# Fitting a helical minibinder to a YgjP-like metallopeptidase domain

We began with an 83-residue helical minibinder, set against a YgjP-like metallopeptidase domain-containing protein from Methanomicrobia.

Target: MHQLVLIDEGKPLRLYRSSFEMNRACVGRGRETFIRWYREHARTILENRINRYKDRFAVQPTDLKVLDLKYRWGSCSQDGTLNFHWKTILAPMTVVDYIVVHEMAHLIEHNHTPEFWDLVGTVLSDYEKRKEWLERNGKYLDI

Starting design: MSEELKELLKEVISPLKFLSFIHKEKKEAEKFSGDDDDDDEDKKYFREDAAFAFAFAIAIAAELFGEDSEKTKSIVRKYSKLV

Modelled complex:
């Protein structure tokens, strides 16, 4: 179990010996500290998931960005950058994987054609269940 | 400052509510399935997500209301099972 300790000096927030240590000053800068932590955390998770699936795609992403996207969980830019909302990682990992594969498929198929869904289904044979979960529950992510 | 912290507390509580919902969904799924296919990484990330939001919510509540306040204690009671 992690405990929280407020400290007057040091880093804004760290995990140390099974305890979170939070600089008391960072509470006052709260939203910035909170979002920055999740952006960094999400980048780590999403890199891991991208690496899990990259060999299933003939085209590789050129970059990864974690952003406060408007109205979506992710996107694929024309230059091959995969973009994700930081809140994406709050979903179950099976749903996160679907979102990652969906955006990686856009490296190859730009539109949601039958070919696009065939590609997604080749990588994740159960993608329809994951998509349904996101459609039903995604509004609770407040995106 | 106090108004800003109250709004921030609301924003931090929102992910905790969502993670609590997911935690309940996983408990129901475990009753119907004994499979543990890829759970170690999922469990690790779930705990880290919950632990950070939990710690941050407690810090804000303690600053607003006091470490021993009923409001701070309520957050601990409601969400401690996530971590």
């Amino acid at each position: 179990m992690h405990q929280l300790v407020l400290i007057d000096e040091g880093k804004p927030l760290r995990l140390y010996r099974s305890s979170f240590e939070m600089n008391r000053a960072c509470v006052g800068r709260g939203r910035e500290t909170f979002i920055r932590w999740y952006r960094e955390h999400a980048r780590t998770i999403l890199e891991n998931r991208i690496n899990r699936y990259k060999d299933r795609f003939a085209v590789q992403p050129t970059d990864l960005k974690v952003l406060d996207l408007k109205y979506r969980w992710g996107s694929c830019s024309q230059d091959g950058t995969l973009n994700f909302h930081w809140k994406t990682i709050l979903a179950p990992m099976t749903v996160v994987d679907y979102i990652v594969v969906h955006e990686m498929a856009h490296l190859i198929e730009h539109n949601h054609t039958p070919e696009f869904w065939d590609l997604v289904g080749t990588v994740l044979s159960d993608y329809e269940k994951r998509k349904e979960w996101l459609e039903r529950n995604g509004k609770y992510l407040d995106i | 400052m106090s108004e800003e912290l109250k709004e921030l507390l609301k924003e931090v509580i929102s992910p905790l509510k969502f993670l609590s919902f997911i935690h309940k969904e996983k408990k129901e799924a475990e009753k119907f399935s004994g499979d543990d296919d890829d759970d170690d990484e999922d469990k690790k990330y779930f705990r880290e997500d919950a632990a950070f939001a939990f710690a941050f919510a407690i810090a804000i509540a303690a600053e607003l209301f006091g470490e021993d306040s009923e409001k701070t204690k309520s957050i601990v009671r409601k969400y401690s099972k996530l971590v």

The binder's first helix ran from the target's V27 and R31, across F34 and L90, to Y140. Its second lay along the target's F20, W37, Y38, H41 and M93. Every structure and binding outcome I describe was computed, and none was measured. Each variant was compared with the baseline, meaning the best design up to that point.

## Along the first helix

We started with L5E, at a binder leucine that rested against the target's V27. This variant was predicted to be a weaker binder than the starting design. It gave no reliable bound structure, perhaps because a carboxylate was a poor partner for valine.

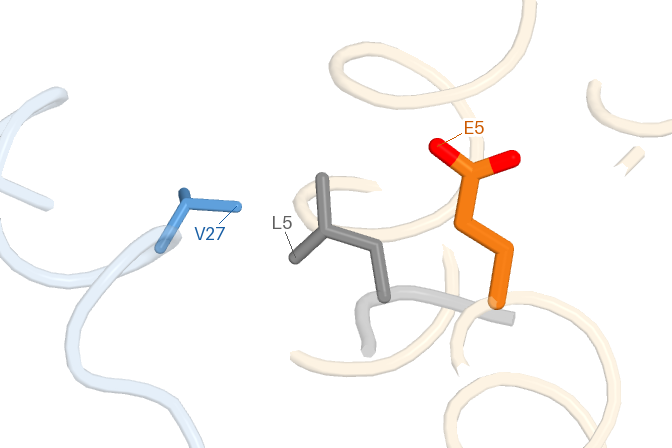
L5E overlaid on the earlier pose near V27, with the old side chain gray, the new one orange and target residues blue. Here and below, any dashes link polar atoms that lie close in one sampled model; the text goes by what most predictions agree on, which may be fewer bonds.

In P15M/I22T, the binder's proline had touched the target's L90, and its isoleucine the target's P92. With both substitutions in place, predicted binding was stronger, and this became the baseline. The pose shifted: M15 reached the target's F34, Y38, W86 and L90, while T22 met P92 and W133. The binder's E11 also gained a salt bridge to K87, and its E25 a hydrogen bond to W133. Methionine plausibly filled a hydrophobic patch beyond proline's reach, though neither substitution was tested alone.

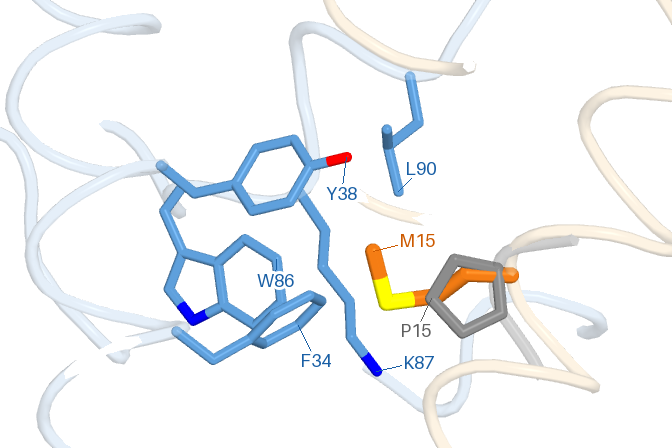
P15M among the target's F34, Y38, W86, K87 and L90.

L19E replaced another binder residue lying against the target's L90. Relative to the baseline, it greatly weakened the predicted association. No dependable pose emerged, and I suspect the cost of burying a charge against leucine.

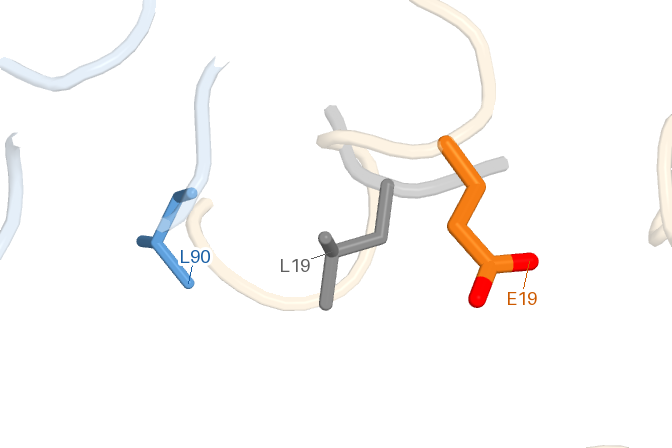
L19E overlaid on the earlier pose, beside the target's L90.

E11Q/F21H changed the glutamate that paired with the target's R31 and K87, and a phenylalanine touching its N137. The way I saw it, this was a large loss for predicted binding. The binder could not be placed with confidence. Glutamine lacks the charge for salt bridges, but the histidine may have contributed too.

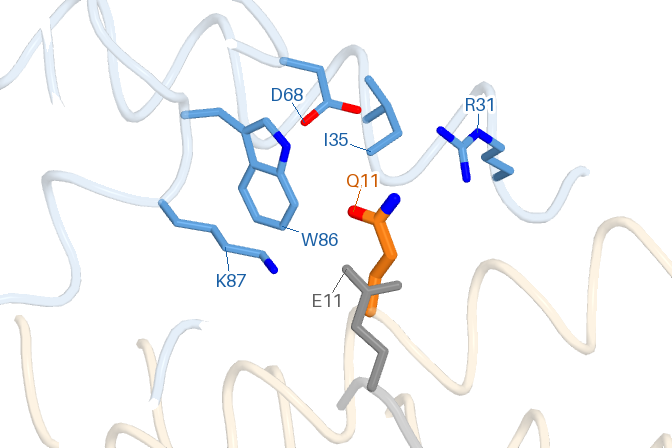
E11Q with the target's R31, I35, D68, W86 and K87.

## Across the target's aromatic face

Next we examined E11N/E48Q/F52L/V83W. Besides E11's salt bridges, this involved E48 against the target's H41, V83 grazing its H2, and F52 amid its L13, M22, F34, W37 and Y38. Predicted binding was sharply diminished, with no trustworthy pose. Losing either the charge at 11 or the ring at 52 could have mattered.

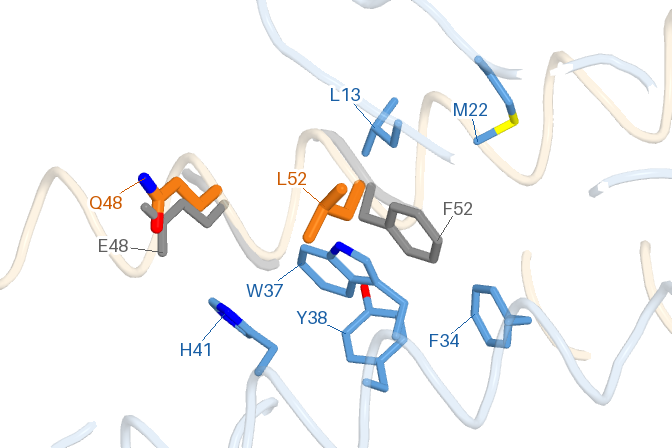
F52L and E48Q overlaid on the earlier pose, near the target's F34, W37, Y38 and H41.

L8D/V12M/F52Y/F56T altered that same F52, along with L8 on the target's G30 and R31, V12 on its F34, and F56 on its M22 and F34. The prediction flagged a severe affinity loss and left the placement uncertain. Making so much of a greasy surface polar was a likely cause, though I could not single out one substitution.

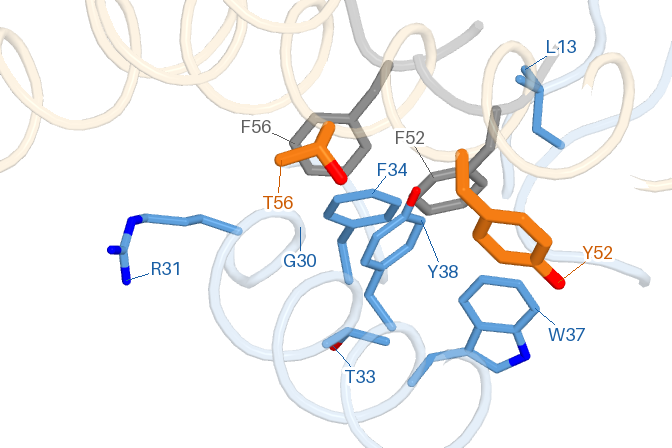
F52Y and F56T near the target's L13, G30, F34, W37 and Y38.

In D49H, the binder's aspartate had hydrogen-bonded to the target's H41, touched L90, and bonded through its backbone to Y38. This variant was predicted to be a much stronger binder and became the baseline. Histidine kept the backbone bond and lay against the target's Y38 and I89. A largely neutral ring probably suited that partly hydrophobic recess better than a carboxylate did.

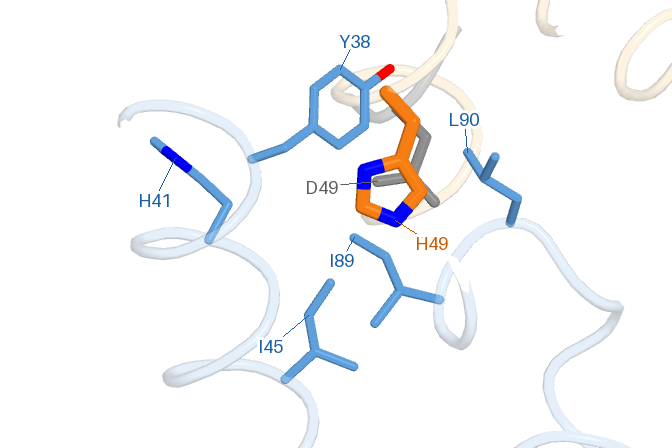
D49H among the target's Y38, H41, I45, I89 and L90.

V12A/F56Q changed two binder residues touching the target's F34, with F56 also reaching M22 and C26. With these in place, predicted binding was far weaker. Q56 stayed against F34 and hydrogen-bonded to the target's backbone at C26 and G28, but A12 only brushed F34. The binder's A51 and F52 also lost contact with F20 and L13, respectively. Alanine may have been too small to cover F34.

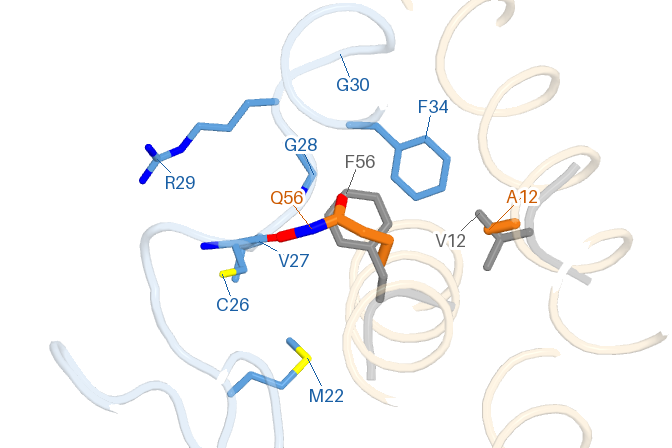
F56Q and V12A near the target's M22, C26, G28 and F34.

## Along the second helix

A29Q/Y45E combined a binder position that had no lasting contact and a tyrosine lying on the target's I45 and M93. Relative to the baseline, it weakened the modelled association. Q29 remained unengaged, while E45 kept I45 but lost M93, suggesting that the broad ring covered these nonpolar side chains better.

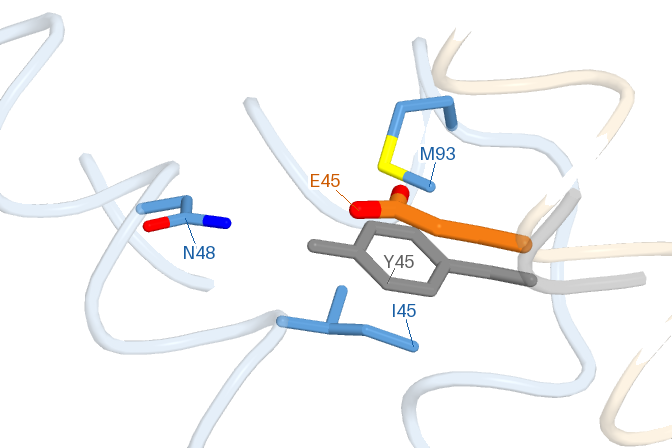
Y45E with the target's I45, N48 and M93.

D39K reversed the charge of a binder residue that had no persistent partner. I read the prediction as a loss for binding. Lysine found no partner either, and elsewhere the binder's E25 lost its hydrogen bond to W133 and its V83 left F20. Direct contacts did not explain this, though repulsion from the target's nearby R49 and R52 might.

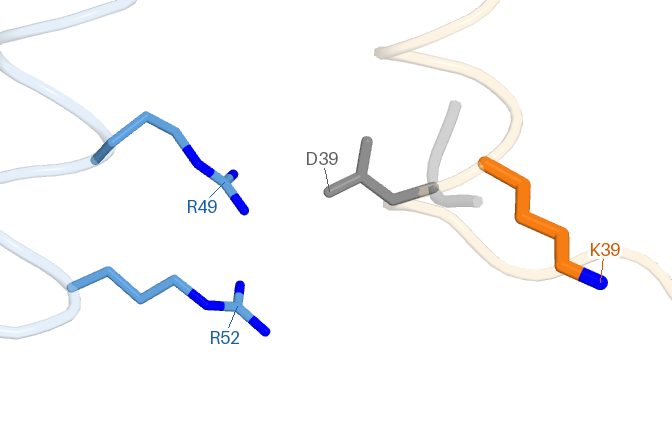
D39K near the target's R49 and R52.

Then we examined A29Q/A53D/F56Q/I58T. A29 had been free of the target, A53 had skimmed its F34 and Y38, F56 had touched its M22, C26 and F34, and I58 its L4. Predicted binding was enhanced, and all four substitutions entered the baseline. D53 hydrogen-bonded to the target's Y38, and Q56 again bonded to the backbone of C26 and G28 while touching V27 and F34. T58 only grazed M22, and Q29 stayed free. The new hydrogen bonds plausibly helped, although no variant isolated them. Q56 could evidently be accommodated, which made V12A the likelier cause of the earlier loss.

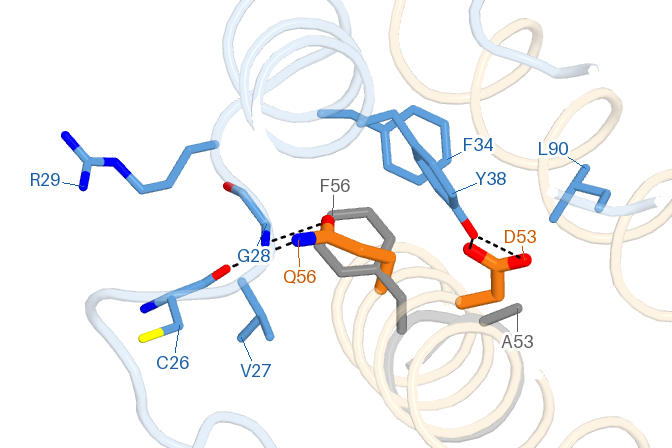
F56Q and A53D near the target's C26, V27, G28, F34 and Y38.

## Where both helices meet the target

E11G/F21S/F54I/A55I removed E11's salt bridges and the ring facing the target's N137. It also changed F54, on the target's L13 and F20, and A55, on its L13 and M22. Here the flag was for a large predicted affinity loss, without a credible bound structure. Lost charge pairing, glycine's tendency to loosen a helix and crowding at 55 were all possible reasons.

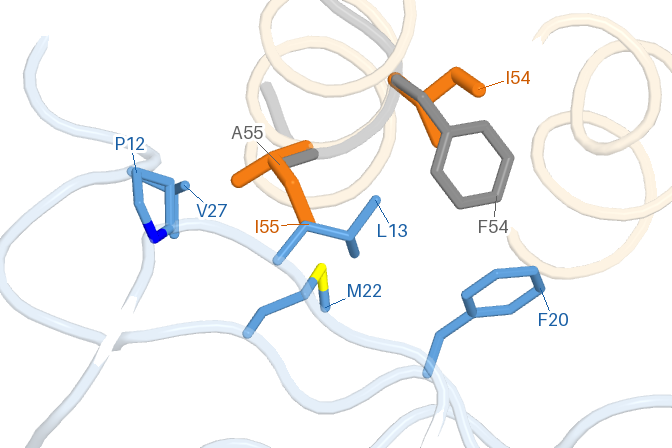
A55I and F54I overlaid on the earlier pose, near the target's L13, F20 and M22.

F52V changed only the binder ring nestled among the target's F34, W37 and Y38. This variant was predicted to be a far weaker binder, and its position was left unresolved. A short, branched valine presumably could not fill that aromatic pocket.

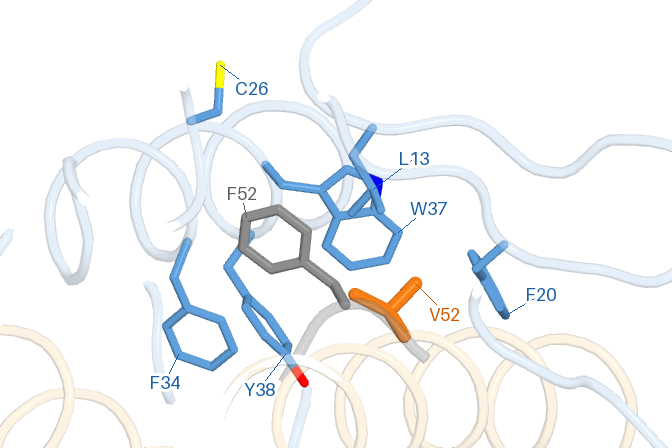
F52V with the target's L13, F20, C26, F34, W37 and Y38.

In L8F/F54L, the leucine had rested on the target's G30, R31 and F34, and the phenylalanine on its L13 and F20. With this pair in place, computed binding was much weaker. The pose moved, F8 ended up against the target's Y38, and L54 held no regular contact. The binder's E11 and M15 no longer leaned on K87, nor its E25 on W133. Losing the ring at 54 may have freed the binder to slide.

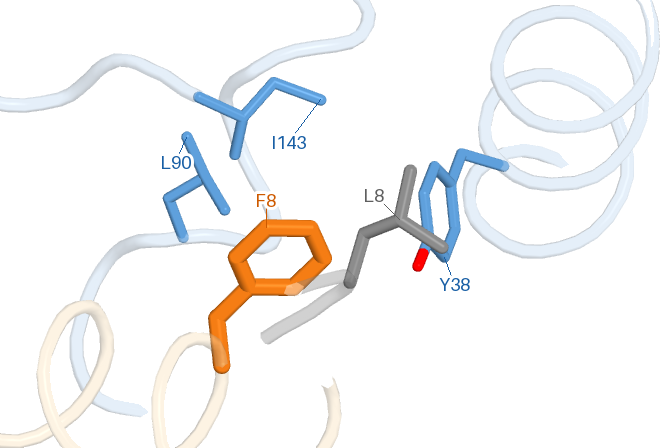
L8F with the old binder overlaid on the new pose, near the target's Y38, L90 and I143.

L5K/L8F/F21I/H49F changed L5, by now out of contact, L8 again, and F21 beside the target's N137. It also replaced H49, which by then hydrogen-bonded to the target's H41 and I89 backbone and touched L90. The modelled association was essentially unaltered, so the baseline stayed. K5 was free, F8 kept leucine's partners, and I21 met the target's Y140. F49 lay against W37, Y38, I89 and L90, perhaps trading hydrogen bonds for nonpolar contact. Since F8 fitted here, F54L looked the more suspect half of the previous variant.

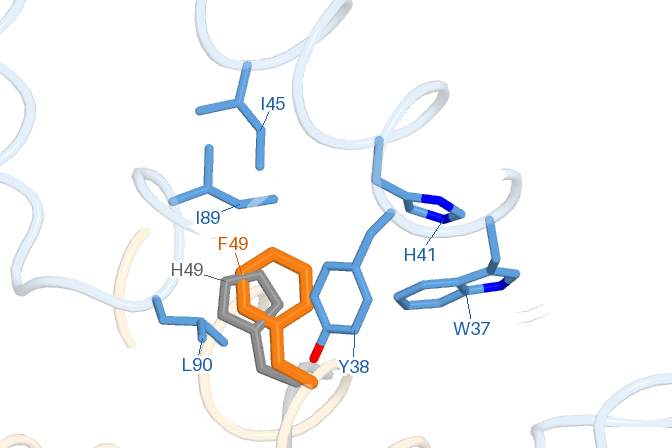
H49F among the target's W37, Y38, H41, I45, I89 and L90.

E25F/H49Y/D53M/E67I replaced the binder side chains hydrogen-bonding to the target's W133, to H41 and I89, and to Y38, plus an unengaged loop glutamate. To my eye, this was a heavy loss for predicted binding. No convincing pose was found. Phenylalanine had been tolerated at 49, so I suspected tyrosine's extra hydroxyl or the lost bonds at 25 and 53.

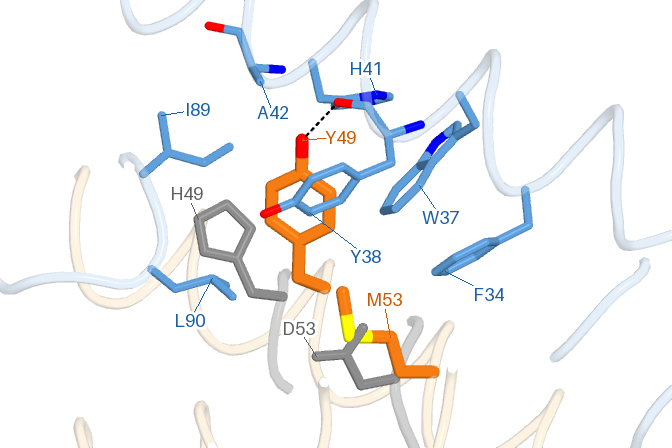
H49Y and D53M near the target's F34, Y38, H41, I89 and L90.

We also examined F52L alone, at the ring held by the target's F34, W37 and Y38. Predicted binding was drastically diminished, again without a reliable placement. Leucine is larger than valine and equally greasy, so the pocket seemed to need phenylalanine's size and flat shape.

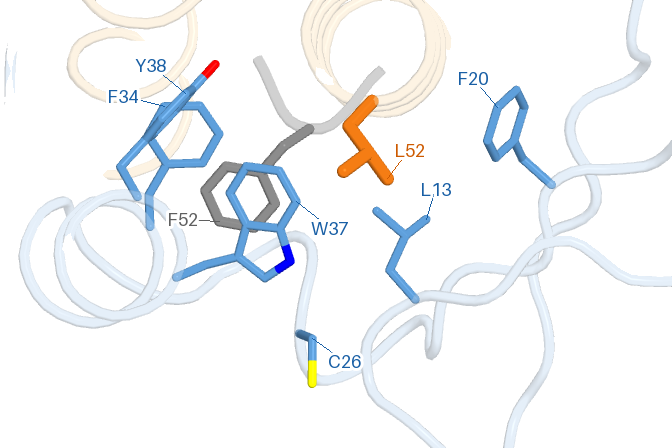
F52L with the target's L13, F20, C26, F34, W37 and Y38.

## What this target asked of a binder

The best design carried P15M/I22T/A29Q/D49H/A53D/F56Q/I58T. It was predicted to bind far better than the start, through a confidently modelled interface.

Final design: MSEELKELLKEVISMLKFLSFTHKEKKEQEKFSGDDDDDDEDKKYFREHAAFDFAQATAIAAELFGEDSEKTKSIVRKYSKLV

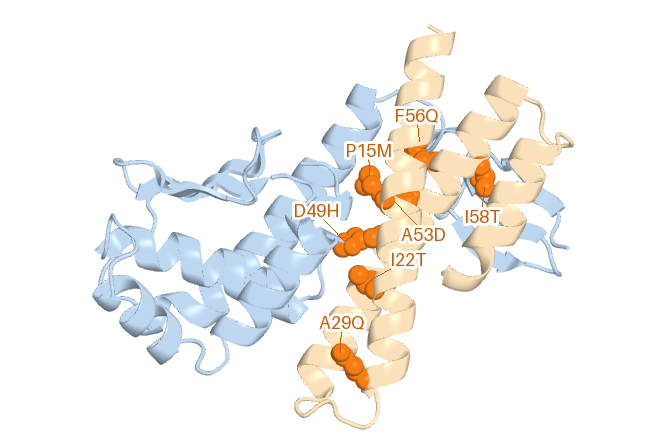
The final complex, with the target pale blue, the binder pale orange and side chains that differ from the start as orange spheres.

The predictions favored a hydrophobic center. The clearest evidence was for phenylalanine at binder position 52, among the target's F34, W37 and Y38, and for a ring at 49 near I89, where histidine beat aspartate. Leucine at 19 was strongly preferred to glutamate. Variants with several substitutions gave more tentative support to V12 and M15 over the target's F34, Y45 over its I45 and M93, and F54 against its L13 and F20.

Around that center, the predictions favored polar side chains with specific partners, though none was tested alone: E11 for the target's R31 and K87, E25 for its W133, D53 for its Y38, and Q56 for its backbone at C26 and G28. They argued against shrinking the nonpolar anchors, placing carboxylates against leucine or valine, and putting positive charge near the target's R49 and R52.